# Fitting a minibinder to the strands of LptA

A β-sheet poses a mixed chemical problem: its exposed hydrophobic side chains need cover, while its charged groups and free backbone edges need polar partners if they are to give up water. Here the sheet belongs to the lipopolysaccharide export system protein LptA of Haemophilus influenzae, and the binder is a helical minibinder of 71 residues.

Target sequence: LKDDVNQPINIVSDNQSLDMEKSVVTFTDNVVITQGSIVIKANKVVITRPAEKSGKKETVEAFGTPVTFHQQLDNGKPVDGKANKVHYDLGNEFLTLTNNAELKQLDSKINGSVITYDVKKQQLKANGNGKSRVTTVLIPSQLQQAKGK

Starting design: GPRYSEEEKRRIMREFERILRERARELGLTPEQIAERIDWMKYLLDLMDRAGIEFSPGSPNFEKALEELLQ

At the start, the binder's helix 2 sets W40 against target L18, M20, S23 and R49, while helix 3 reaches target Q16, L18 and M20. Residues belong to the binder unless assigned to the target. Each mutant is made from, and compared with, the best design so far, called the working design. All structures and binding effects here are computed, not measured.

## Mutant 1

Does Y43W/I53Q/E54P reduce the binder's affinity for the target?

No, predicted affinity rises slightly. On helix 2, W43 keeps the tyrosine's contacts with target R49 and E58, hydrogen bond included, and its larger ring also reaches target V25 and I47. In the following loop, Q53 hydrogen-bonds to the backbone of target I11, a residue the isoleucine rested against. Position 54 has no lasting contact in either form. The credit cannot be divided, and all three replacements enter the working design.

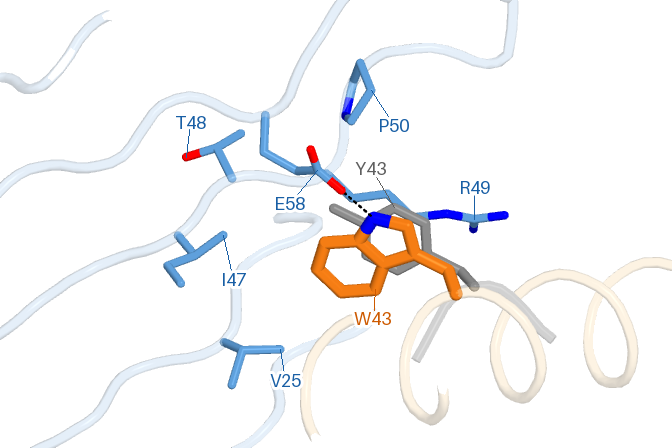
Y43W near target V25, I47, R49 and E58, with the old side chain gray, the new one orange and target residues blue. Only one of the repeated predictions is pictured each time, with dashes for its possible hydrogen bonds; the discussion ignores those that don't recur across predictions.

## Mutant 2

Would L44Q/M48F make the binder better?

Probably not; predicted binding is worse. In the working design, L44 and M48 of helix 2 cover target L18 and F27, respectively. The mutant cannot be placed reliably on the target, so its contacts cannot show which replacement is responsible. The pair is dropped.

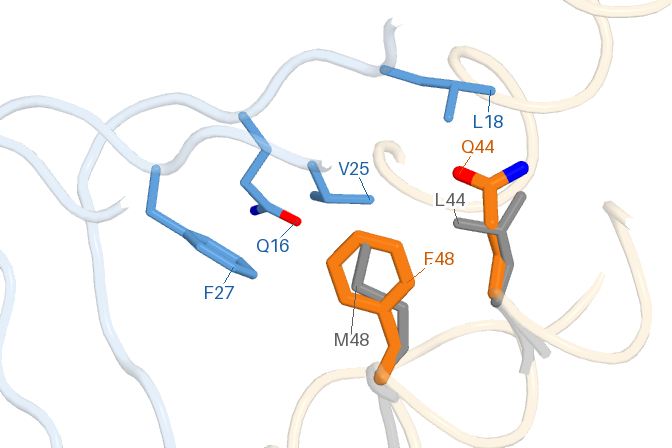
L44Q/M48F with target Q16, L18, V25 and F27.

## Mutant 3

How does R50I/L69Y alter the interaction between binder and target?

It leaves the predicted interaction about the same. On helix 2, R50's salt bridge to target E58 gives way to nonpolar contact between I50 and target I9. On helix 3, Y69 keeps the leucine's contact with target M20 but loses target L18. Gains and losses may cancel, and neither replacement is kept.

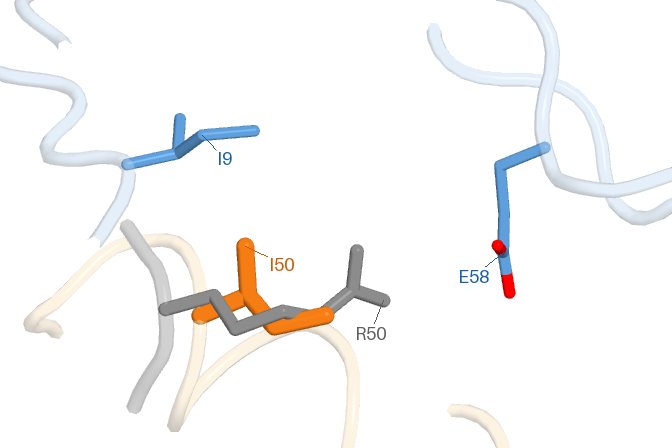
R50I with target I9 and E58.

## Mutant 4

Is binding to the target enhanced by R50Y?

No, it is predicted to be diminished. Neutral tyrosine cannot reproduce the salt bridge to target E58, and no dependable bound arrangement emerges. Since mutant 3 tolerates losing that bridge, charge may be only part of the reason; the rigid ring may also fit poorly. R50 stays.

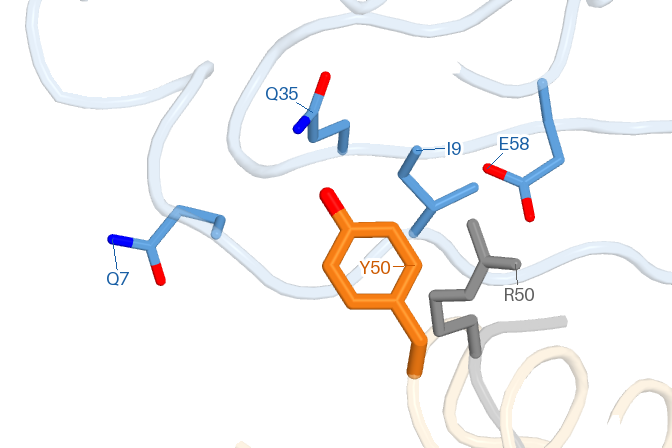
R50Y with target Q7, I9, Q35 and E58.

## Mutant 5

Good or bad for binding: W43Y/L44Q?

Good, according to the prediction. The restored Y43 gives up target I47 but still hydrogen-bonds to target E58. Polar Q44 only grazes target L18 and V25, whereas the leucine sat against the former. Elsewhere, D39 regains its starting salt bridge to target R49, and R50 leaves target E58 for the backbone of target I9. These contacts do not clearly explain the gain. Both replacements carry forward.

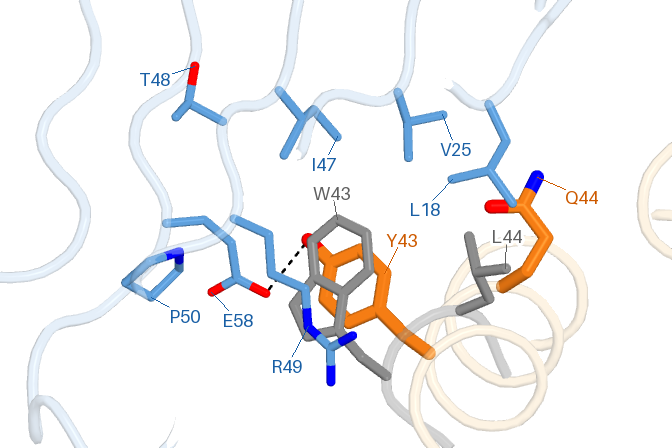
W43Y/L44Q with target L18, V25, I47, R49 and E58.

## Mutant 6

Does K42E/E68K reduce the binder's affinity?

No, computed affinity seems steady. Position 42 on helix 2 has no persistent partner with either charge, and position 68 on helix 3 lies against target L18 as glutamate or lysine. That contact probably uses the hydrocarbon stem both side chains share. The working design is unchanged.

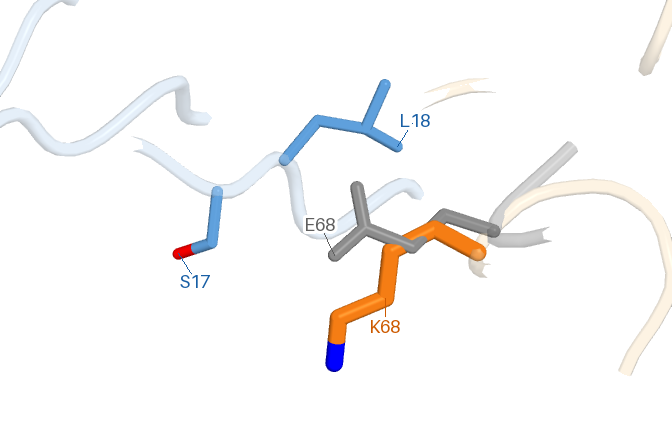
E68K with target S17 and L18.

## Mutant 7

Would E36R/M48F/G52N/Q53I make the binder better?

Probably, yes, and by a large predicted margin. On helix 2, R36 keeps the glutamate's contact with target M20, and its positive charge adds a salt bridge to target E21. Where methionine met only target F27, the ring of F48 spans target Q16, V25 and F27. In the loop, N52 hydrogen-bonds to target N10, where glycine had no regular partner, and I53 settles against target F27, where glutamine merely brushed target V12. W40 also gains target V24 and V25.

Fuller hydrophobic cover with matched polar partners is a plausible explanation, though no replacement is isolated. All four are kept.

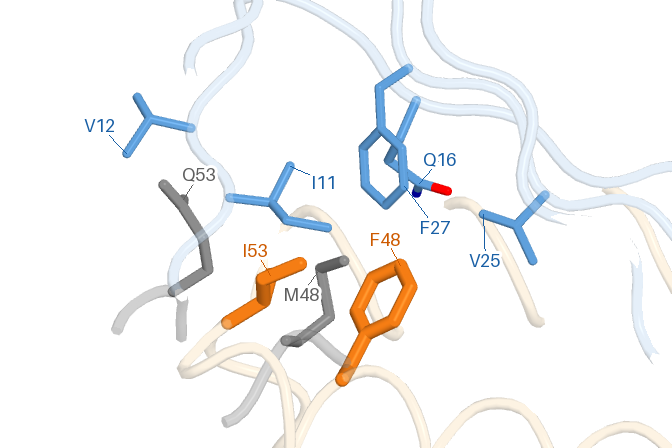
M48F/Q53I with target I11, V12, Q16, V25 and F27.

## Mutant 8

What does Y43Q/K64T do to the interaction?

The predicted interaction is greatly diminished. The mutant removes the Y43 ring from target R49 and E58, along with the helix 3 lysine that hydrogen-bonds to the backbone of target Q16. The smaller side chains may fail to fill these roles, but the modelled complex is too uncertain to tell. Both are discarded.

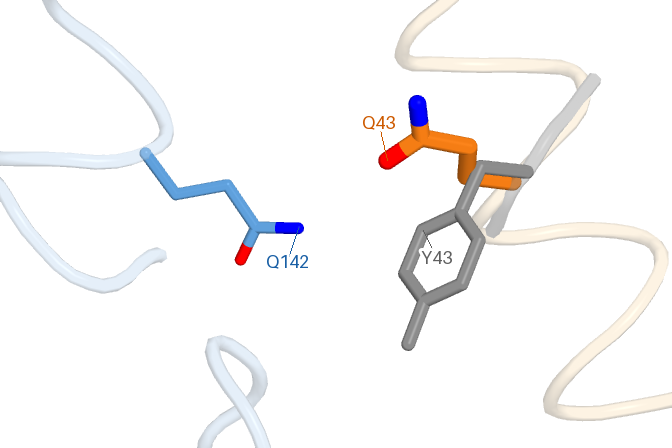
Y43Q with target Q142, the old binder laid onto the new pose.

## Mutant 9

Is binding enhanced by R36S/D39Y/L47W/L69F?

No, it is expected to be greatly diminished. R36 and D39 lose the charges that pair with target E21 and R49. Bulkier rings replace L47, which fits against target V25 and I47, and L69, which covers target L18 and M20. Lost salt bridges and crowding are both possible causes, but there is no trustworthy pose in which to check them. The working design stands.

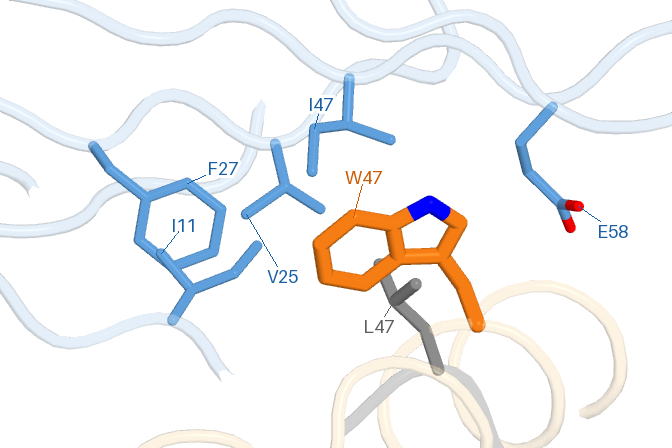
L47W with target I11, V25, F27, I47 and E58.

## Mutant 10

Good or bad for binding: R37I/W40L/R50N/E68F?

Bad, with a large predicted loss. In the working design, R37 leans on target M20, W40 spreads across a broad patch around target L18 and V25, R50 pairs with target E58, and E68 hydrogen-bonds to the backbone of target L18. Leucine offers less surface than tryptophan, and a phenylalanine side chain cannot make that hydrogen bond. The mutant's placement is uncertain, however, so blame cannot be assigned. Nothing is kept.

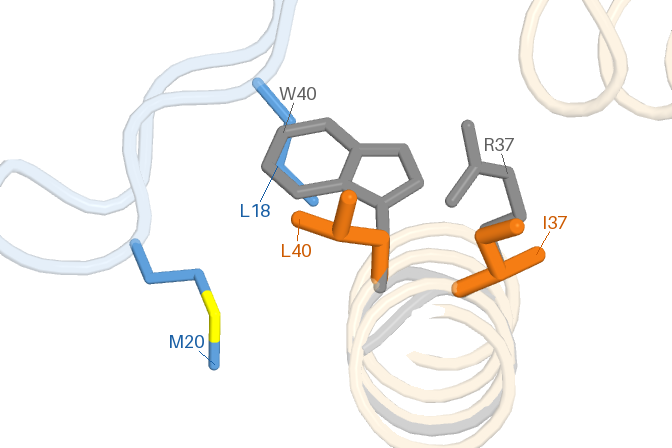
R37I/W40L with target L18 and M20, the old binder laid onto the new pose.

## Mutant 11

Does Y43W/K64Q reduce the binder's affinity?

Yes, predicted affinity decreases. W43 preserves the tyrosine's contacts and adds target V25, while Q64 retains the hydrogen bond to the backbone of target Q16. However, L47 loses target V25 and L69 loses target M20. The cost may lie in disturbed neighbouring packing. Neither replacement is adopted.

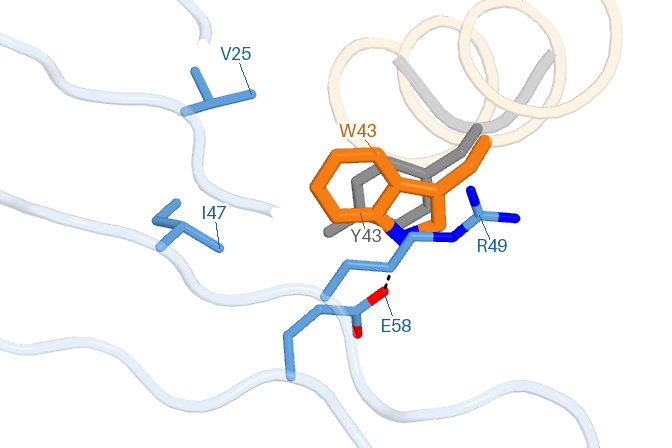
Y43W with target V25, I47, R49 and E58.

## Mutant 12

Would L47F/R50N/A51S/A65I make the binder better?

Probably not; it looks far worse in the prediction. Position 47 moves from target V25 and I47 to target I11 and F27, and N50 touches target P8 instead of pairing with target E58. S51 still hydrogen-bonds to target I11, but the alanine's backbone-to-backbone link is gone. On helix 3, I65 meets target L18 more fully than alanine does.

R36 also loses its salt bridge and W40 part of its patch, suggesting that helix 2 sits differently. The mutant is set aside.

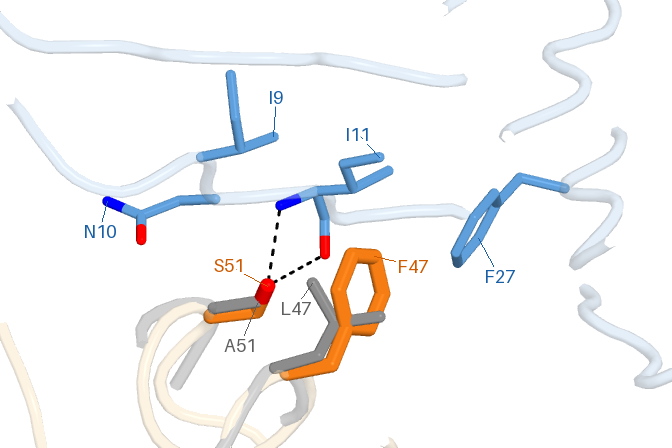
L47F/A51S with target I9, N10, I11 and F27, the old binder laid onto the new pose.

## Mutant 13

How does N61S alter the interaction?

The modelled interaction is enhanced. On helix 3, N61 hardly meets target Q16, whereas S61 hydrogen-bonds to it through both backbone and side chain. This lone replacement earns the credit, perhaps because a compact hydroxyl side chain fits easily here. S61 joins the working design.

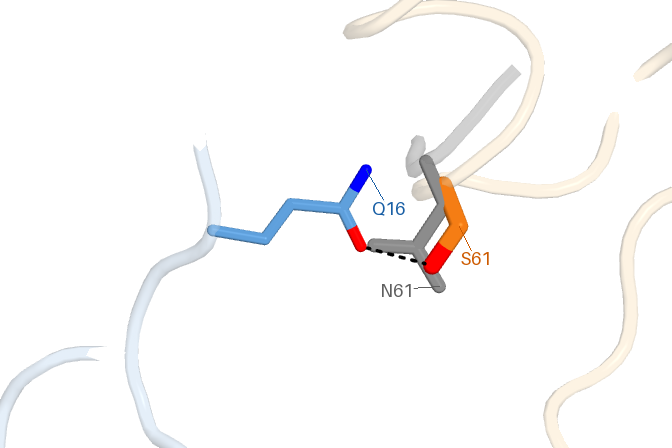
N61S with target Q16.

## Mutant 14

Is binding enhanced by E22R/Q44F/F48M/I53Q?

No, predicted binding is greatly diminished. Position 22 on helix 1 makes no lasting contact either way. F44 adds target Q16 to the glutamine's contact with target V25, but M48 surrenders both and keeps only target F27. Q53 leaves target F27 for target I11. Thinner hydrophobic cover may explain the loss, although R36 and W40 lose contacts too. None of the four is retained.

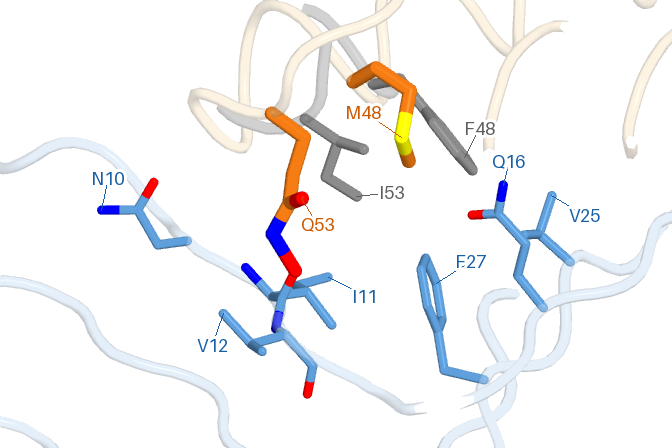
F48M/I53Q with target I11, Q16, V25 and F27.

## Mutant 15

Good or bad for binding: G1M/Y43W/Q44F/F48M?

Very bad, by the computed result. The N-terminal residue only skims target P8 in either form. W43 adds target V25 and F44 adds target L18, while M48 loses target Q16 and V25, and S61 loses its backbone hydrogen bond. Mutant 14 shares Q44F/F48M, which suggests that a ring at 44 cannot stand in for one at 48. The working design is unchanged.

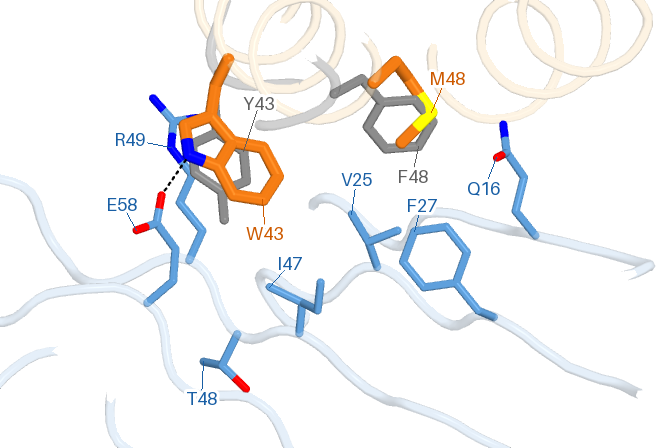
Y43W/F48M with target Q16, V25, F27, R49 and E58.

## Mutant 16

Does K42E/Y43W/S61N reduce the binder's affinity?

No, predicted affinity seems steady. Position 42 still has no regular partner, and W43 gains target V25 as W40 loses it. N61 now makes the same kinds of hydrogen bond to target Q16 as serine, so serine's advantage appears to depend on its surroundings. The replacements are not carried forward.

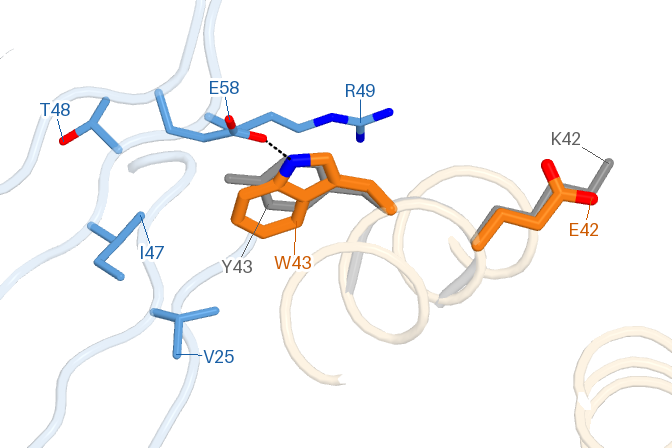
K42E/Y43W with target V25, I47, R49 and E58.

## What the target wants from a binder

The best design overall is mutant 13, predicted to bind far better than the start. It carries E36R/L44Q/M48F/G52N/E54P/N61S.

Final sequence: GPRYSEEEKRRIMREFERILRERARELGLTPEQIARRIDWMKYQLDLFDRANIPFSPGSPSFEKALEELLQ

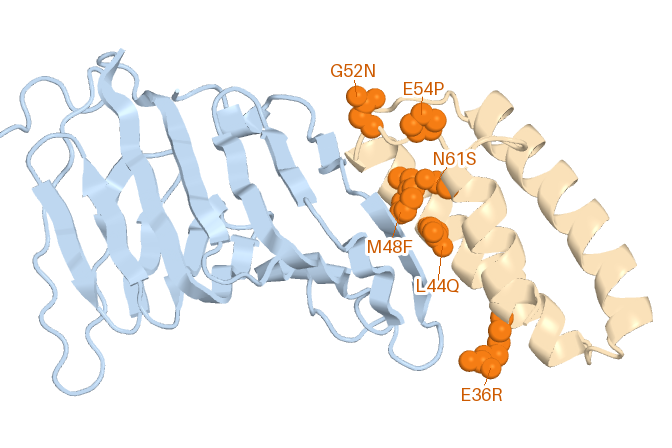
The final complex, with the target pale blue, the binder pale orange and side chains that differ from the start as orange spheres.

The predictions favor a hydrophobic centre: broad W40 over target L18, M20, V24 and V25, aliphatic L47 against target V25 and I47, and aromatic F48 with branched I53 on target F27. Position 43 suits a ring that can hydrogen-bond to target E58, with tryptophan offering no consistent advantage over tyrosine.

Around that centre, they favor complementary charges, with R36, D39 and R50 facing target E21, R49 and E58. Hydrogen bonds complete the rim: A51's backbone to target I11, N52 to target N10, small S61 to target Q16, and K64 and E68 to the backbone of target Q16 and L18.

The clearest thing to avoid is tyrosine at 50. On evidence from combined replacements only, the predictions also disfavor removing the rings at 40 or 43, enlarging L47 to an aromatic, and moving the phenylalanine from 48 to 44.